Biochemist: Which surface of SH2 domain-containing adapter protein F does this nanobody cover? These are the starting sequences, and I'll number residues sequentially along each chain.

Target: MGGLDSEGPGRDVLFLSLILSWYHGAISRTDAENLLRLCKEASYLVRNSETSKNDFSLSLKSSQGFMHMKLSRTKEHKYVLGQNSPPFSSVPEIVHHYASRKLPIKGAEHMSLLYPVAIRTL

Starting binder: QVQLQESGGGLVQPGGSLRLSCAASGRTFSIYAMGWFRQAPGKGREFVASIDWLIGDTDYTDSVKGRFTISRDNAKNTMYLQMNNLKPEDTATYYCARSEYFELSRDVREYAHWGQGTQVTVSS

Co-folded model of the target and the binder:
């Protein structure tokens, strides 16, 4: 599994491990919804944006329906979730931050990113 | 696959009213934002109004505030634009659109699904 410390080259291994937990790459919005359909509320995944090369999409199951939110890169090379989050250095930092905090979403402030949908199926 | 169909456009005199409808076809359990955009001849598409499907928040461009009202009917999967006190400058093709994302946006690039448009003409 590699090192888990916060120094230098070890960050790449840790970062990849976090990405593999919930990152699905180039799957479509429909594919994401099909995966989430059988999951419980607060299940989520991250995928590539279908409309922007440098952005990602966060797909989330709520009791009211599937929600898709923009993960956009700023001019300062930071990442923002939707329109109301502070900027973060990476998408994994966003996912980690909102695993234990309420999402910055009107109408869904009771939710967090609780249950990653893993790509691995061994 | 989502398809959007606008209706309700026409010719009306200044001060008149029209109600546009946008019927969305196809089943979806997604929560999303929808919007109205308009395009006058020789110009780009401009934002008119938007509404979200979760809490019903709305946003309007300044030139239509107080005259236009966006609304939705979740049971019919239909969005409406009530346009009152119409002015010649409201003349345009009106398009409904659905965002790829939950949150409201004025940015045309965030809308991936578009109707074919309905013409609104305001003239005496």

Structural biologist: It covers a patch built from a helix bearing the target's Arg29 and Glu33, a strand running from Gly65 to Lys70, and loops around Glu50, Gln83 and Lys106. The patch mixes charged side chains with greasy ones such as Phe66 and Met67, and exposed backbone. The binder's first loop lies along Gln64 to Met67, its second near Lys106, and its long third loop spans the rest. Everything here is computed, not measured: the structures are modelled, and each effect comes from comparing a prediction model's scores for the interface.

Biochemist: Could I trouble you to assess whether arginine in place of Glu100 makes this a better or a worse binder? Glu100, in the third loop, forms a salt bridge with the target's Arg29, and its backbone hydrogen-bonds to that residue too. The target's Glu50 is also close.

Structural biologist: A much worse binder, by prediction, so the starting design remains the running best. The model can't place this mutant with confidence, so there are no new contacts to interpret. A likely reason is charge: the swap sets a positive side chain near the target's Arg29.

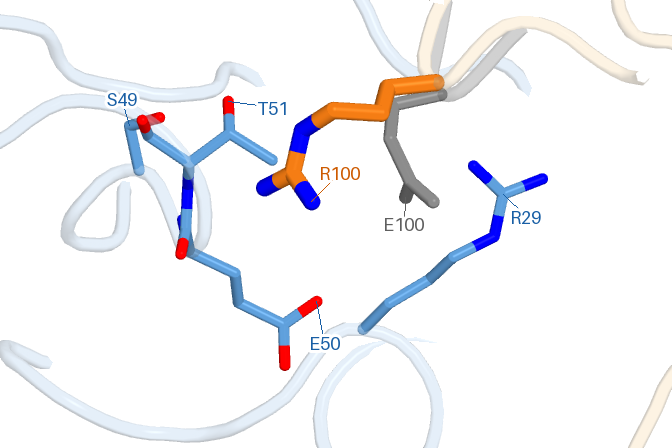
Arginine (orange) in place of Glu100 (gray), laid onto the earlier design's pose, with the target's Arg29, Ser49, Glu50 and Thr51 in blue. Here and below, any dashes link polar atoms that lie close in one sampled model; the text goes by what most predictions agree on, which may be fewer bonds.

Biochemist: Claim: the mutant with tyrosine in place of Phe102 and the running best bind the target about equally. True or false? Phe102 packs against the target's Met67 and Ile105, and its backbone pairs with that of His68.

Structural biologist: False; the mutant is predicted to bind far better, and it becomes the running best. Tyr102 keeps all those contacts, adds packing on Lys106, and its side chain hydrogen-bonds to the Lys106 backbone. The added hydroxyl probably explains the gain, since the aromatic ring is retained.

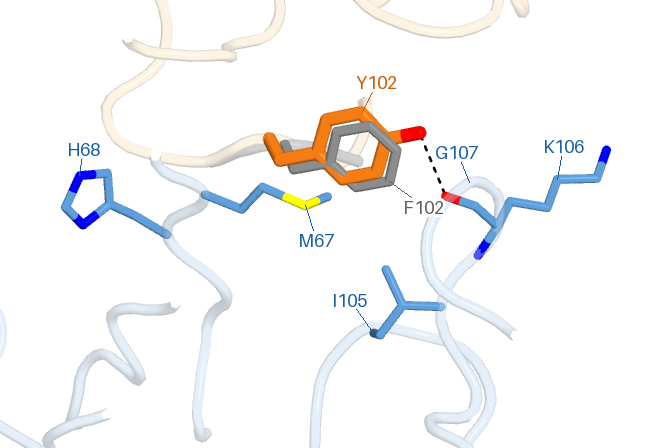
Tyrosine in place of Phe102, with the target's Met67, His68, Ile105, Lys106 and Gly107.

Biochemist: Describe how the mutant with threonine in place of Ser30 binds compared with the running best. Ser30, in the first loop, hydrogen-bonds to the target's Arg29 and Glu33.

Structural biologist: It is expected to bind about as the running best does, so the swap isn't carried forward. Thr30 keeps the hydrogen bond to Glu33 but not the one to Arg29. Threonine is still small and still has a hydroxyl, which may be why little changes.

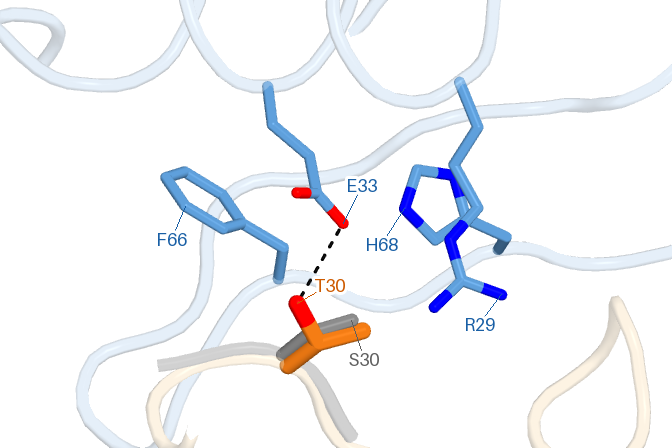
Threonine in place of Ser30, with the target's Arg29, Glu33, Phe66 and His68.

Biochemist: What's the binding outcome of glutamine in place of Leu54 together with asparagine in place of Arg98? Leu54 packs on the target's Gln64 and Gly107; Arg98 sits near Arg29, a like charge.

Structural biologist: A predicted reduction, so the running best stands. Gln54 still packs on Gln64 but loses Gly107, and Asn98 hardly meets Arg29. Elsewhere, the binder's Phe29 loses its backbone pairing with Phe66 and its packing on Gln64 and Gly65, while the binder's Arg27 gains a salt bridge with Glu33. Losing a greasy side chain at 54 may contribute, but the two swaps came together and can't be separated.

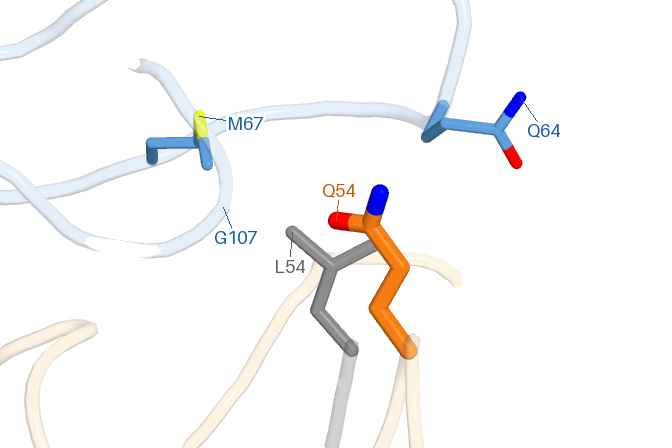
Glutamine in place of Leu54, with the target's Gln64, Met67 and Gly107.

Biochemist: Could you assess whether leucine in place of the binder's Phe29 gives a better or a worse binder? Phe29 packs on the target's Lys61, Gln64, Gly65 and Phe66, and shares a backbone hydrogen bond with Phe66.

Structural biologist: Neither; its predicted binding stays comparable, and Phe29 is kept. Leu29 retains the backbone bond and the packing on Phe66, but not the other packing. Both side chains are hydrophobic, which may be enough here.

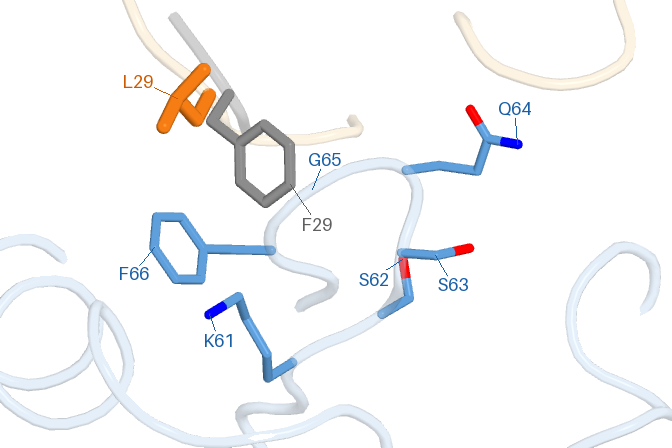
Leucine in place of the binder's Phe29, with the target's Lys61, Ser62, Ser63, Gln64, Gly65 and Phe66.

Biochemist: Claim: with lysine in place of Glu103, the mutant and the running best bind about equally. True or false? Glu103 packs on the target's Gly82 and Gln83, and its side chain hydrogen-bonds to the Gln83 backbone.

Structural biologist: False; the mutant is predicted to bind far worse, and the running best is unchanged. Its pose is too uncertain to read contacts from. The swap replaces an acid with a base, so loss of the carboxylate is a plausible cause.

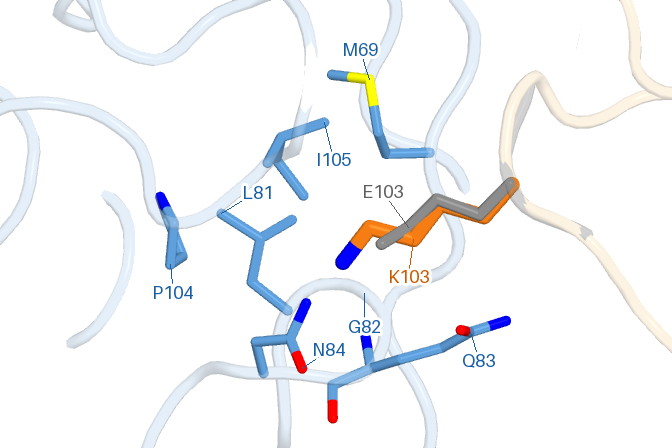
Lysine in place of Glu103, laid onto the earlier design's pose, with the target's Met69, Leu81, Gly82, Gln83, Asn84, Pro104 and Ile105.

Biochemist: Back to Ser30, with its hydrogen bonds to the target's Arg29 and Glu33. How does the mutant with tyrosine there bind compared with the running best?

Structural biologist: More weakly, the model predicts, so Ser30 stays. Tyr30 packs on Glu33 and Phe66 but makes neither hydrogen bond, and the neighbouring Phe29 loses its packing on Gln64 and Gly65. Size is the likely problem, given that the smaller threonine was tolerated.

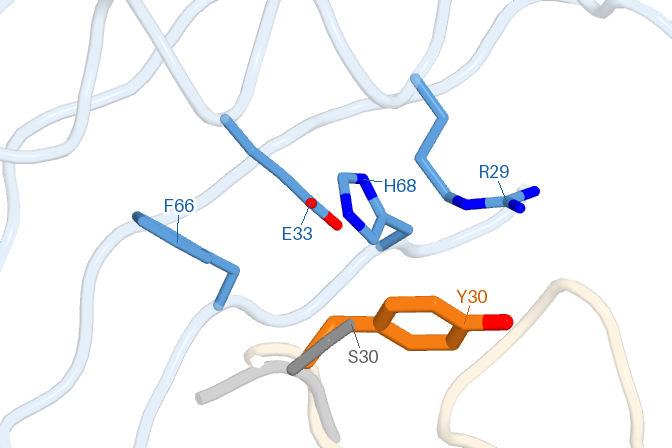
Tyrosine in place of Ser30, with the target's Arg29, Glu33, Phe66 and His68.

Biochemist: What's the binding outcome of tryptophan in place of Glu100? In the running best, Glu100 has its backbone hydrogen bond to the target's Arg29, packs on Thr51 and lies near the like-charged Glu50. The salt bridge seen at the start is absent.

Structural biologist: No meaningful shift is predicted, and Glu100 is retained. Trp100 keeps the backbone bond and packs on Arg29, Glu50 and Thr51. An uncharged side chain avoids the repulsion that arginine would face beside Arg29, which may be why this swap is tolerated.

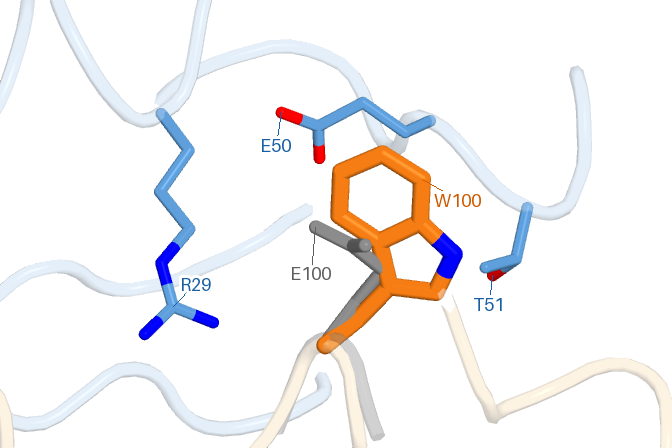
Tryptophan in place of Glu100, with the target's Arg29, Glu50 and Thr51.

Biochemist: Could you judge whether glutamine in place of Asp57 makes a better or a worse binder? Asp57, in the second loop, packs on the target's Lys106 and forms a salt bridge with it.

Structural biologist: A better binder, by prediction, and the new running best, now with Tyr102 and Gln57. Gln57 still packs on Lys106 without the salt bridge, and the nearby Ile55 gains packing on Gly107. These contacts don't really explain why giving up a salt bridge should help.

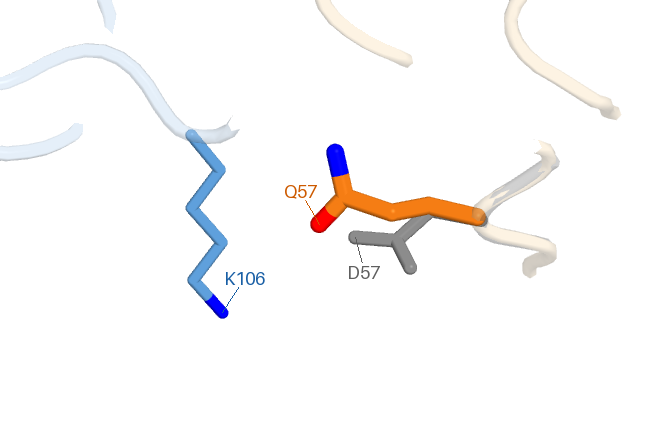
Glutamine in place of Asp57, with the target's Lys106.

Biochemist: Claim: threonine in place of Glu103 leaves binding about equal to the running best. True or false? Glu103 still packs on the target's Gly82 and Gln83 and hydrogen-bonds to the Gln83 backbone.

Structural biologist: False; much weaker binding is predicted, and Glu103 stays. Again the model offers no pose worth trusting. Threonine and lysine both lack glutamate's carboxylate, so that group probably matters here.

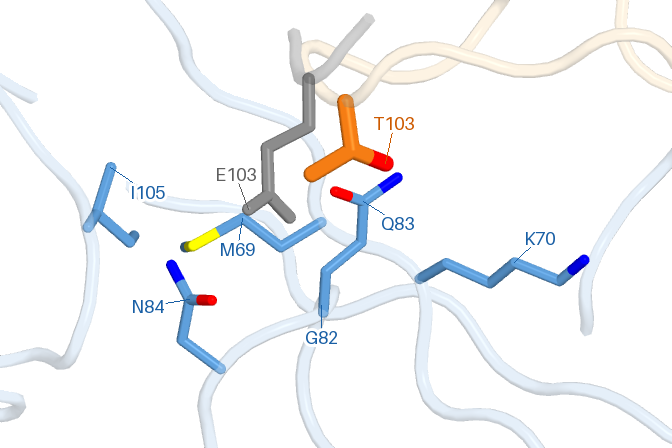
Threonine in place of Glu103, with the target's Met69, Lys70, Gly82, Gln83, Asn84 and Ile105.

Biochemist: Describe how the mutant with leucine in place of Ser99 and glutamine in place of Tyr102 binds compared with the running best. Ser99 makes only slight contact with the target's Arg29. Tyr102 packs on Met67 and Ile105, pairs with the His68 backbone and hydrogen-bonds to the Lys106 backbone.

Structural biologist: Far more weakly, by prediction, so neither swap is kept. Gln102 holds on to Met67 and the His68 pairing but loses Ile105 and the Lys106 bond; Leu99 adds little. Losing the aromatic ring is a plausible cause, though the pair doesn't isolate it.

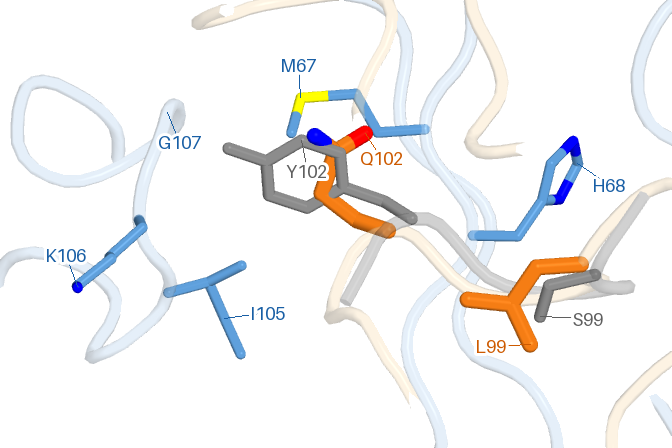
Glutamine in place of Tyr102 and leucine in place of Ser99, with the target's Met67, His68, Ile105, Lys106 and Gly107.

Biochemist: What's the binding outcome of phenylalanine in place of Tyr102, with the same contacts at stake?

Structural biologist: A large predicted reduction; Tyr102 remains in the running best. Phe102 packs on Met67, Met69 and Ile105 and keeps the His68 pairing, but the hydrogen bond to Lys106 goes. Leu54 also loses its packing on Gln64, and Tyr101 its bond to Ser49. The missing hydroxyl is the likeliest reason, as this swap removes nothing else.

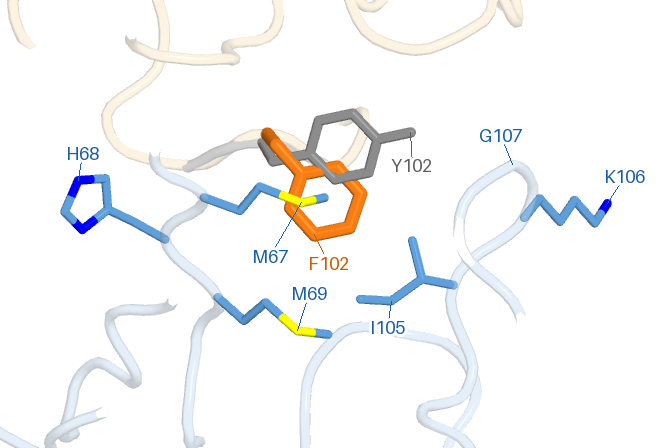
Phenylalanine in place of Tyr102, with the target's Met67, His68, Met69, Ile105, Lys106 and Gly107.

Biochemist: Could you assess whether phenylalanine in place of Glu100 plus glutamine in place of Tyr101 gives a better or a worse binder? Glu100 has its backbone bond to the target's Arg29 and sits near Glu50; Tyr101 packs on Met69 and Lys70 and hydrogen-bonds to Ser49.

Structural biologist: A much worse one, by prediction, so the running best holds. Phe100 keeps the backbone bond and packs on Thr51. Gln101 packs on His68 and bonds to the Met69 backbone, but loses the earlier contacts. Tryptophan was tolerated at 100, so suspicion falls on losing the aromatic Tyr101, but the pair leaves that unproven.

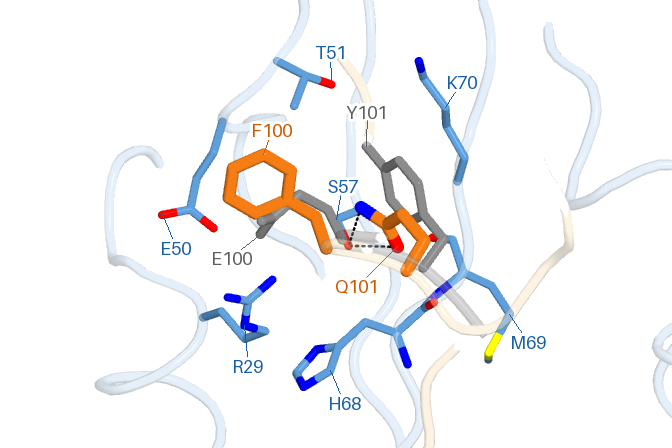
Glutamine in place of Tyr101 and phenylalanine in place of Glu100, with the target's Arg29, Glu50, Thr51, Ser57, His68, Met69 and Lys70.

Biochemist: Claim: leucine in place of Ile31, combined with isoleucine in place of Leu104, leaves binding about equal. True or false? Ile31 packs on the target's Gln64, Gly65 and Met67 and pairs with the Phe66 backbone; Leu104 hydrogen-bonds to Gln83 through its own backbone.

Structural biologist: False; the mutant is predicted to bind better, and both swaps join the running best. Both backbone bonds persist, while Leu31 loses Met67, Gln57 its packing on Lys106, and Tyr101 its bond to Ser49. The contacts don't account for the gain, nor show which swap brings it.

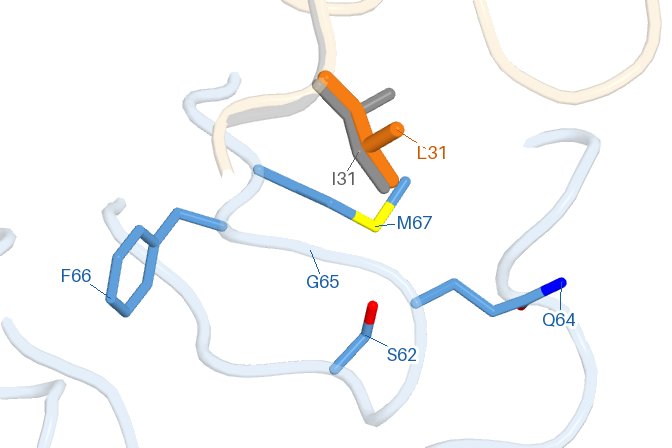
Leucine in place of Ile31, with the target's Ser62, Gln64, Gly65, Phe66 and Met67.

Biochemist: How does the mutant with aspartate in place of Glu110 bind compared with the running best? Glu110 forms a salt bridge with the target's Lys70.

Structural biologist: Just about as the running best does, the model predicts, so Glu110 stays. Asp110 keeps the salt bridge and also packs on Lys70. The preserved negative charge probably explains the small effect.

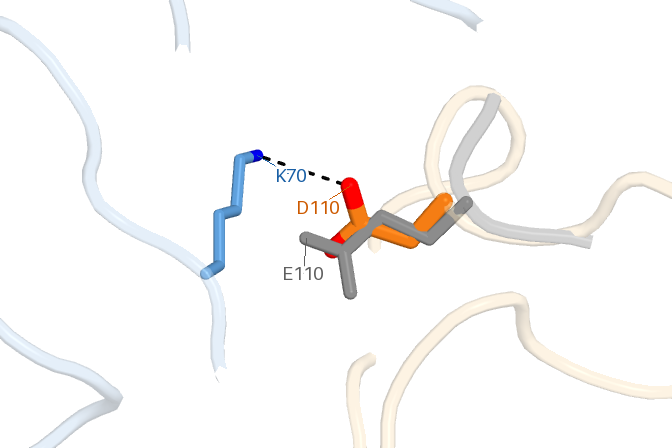
Aspartate in place of Glu110, with the target's Lys70.

Biochemist: So which design is the overall best?

Structural biologist: The one carrying Leu31, Gln57, Tyr102 and Ile104, predicted to bind far better than the start.

Final binder: QVQLQESGGGLVQPGGSLRLSCAASGRTFSLYAMGWFRQAPGKGREFVASIDWLIGQTDYTDSVKGRFTISRDNAKNTMYLQMNNLKPEDTATYYCARSEYYEISRDVREYAHWGQGTQVTVSS

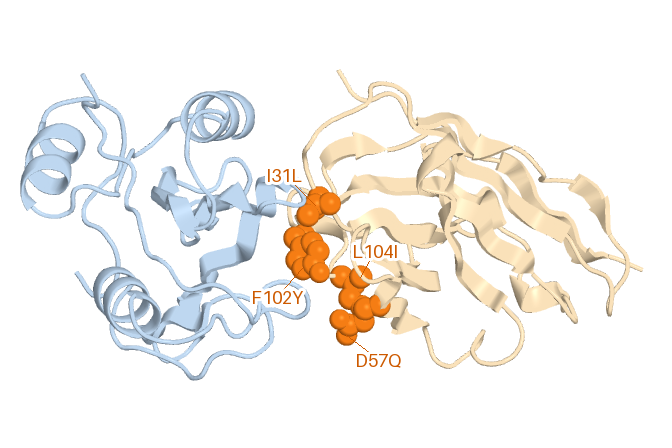
The whole final complex, target in pale blue and binder in pale orange, with the side chains that differ from the start as orange spheres.

Biochemist: What, then, does this target want from a binder?

Structural biologist: The predictions favor tyrosine at 102 most clearly: an aromatic ring near Met67 and Ile105, with a hydroxyl that bonds to the Lys106 backbone. They also favor glutamate at 103, beside Gln83; lysine and threonine both fare badly. At 100, near Arg29, avoid arginine; glutamate and tryptophan look interchangeable. Position 30 suits a small hydroxyl residue, serine or threonine, rather than bulky tyrosine. Position 29 accepts phenylalanine or leucine against Phe66, and 110 accepts either acid opposite Lys70. Glutamine is preferred over aspartate at 57, for reasons the contacts leave open. Keeping Tyr101 and Leu54 seems prudent, but both were changed only alongside other residues, and the benefit of Leu31 with Ile104 belongs to the pair.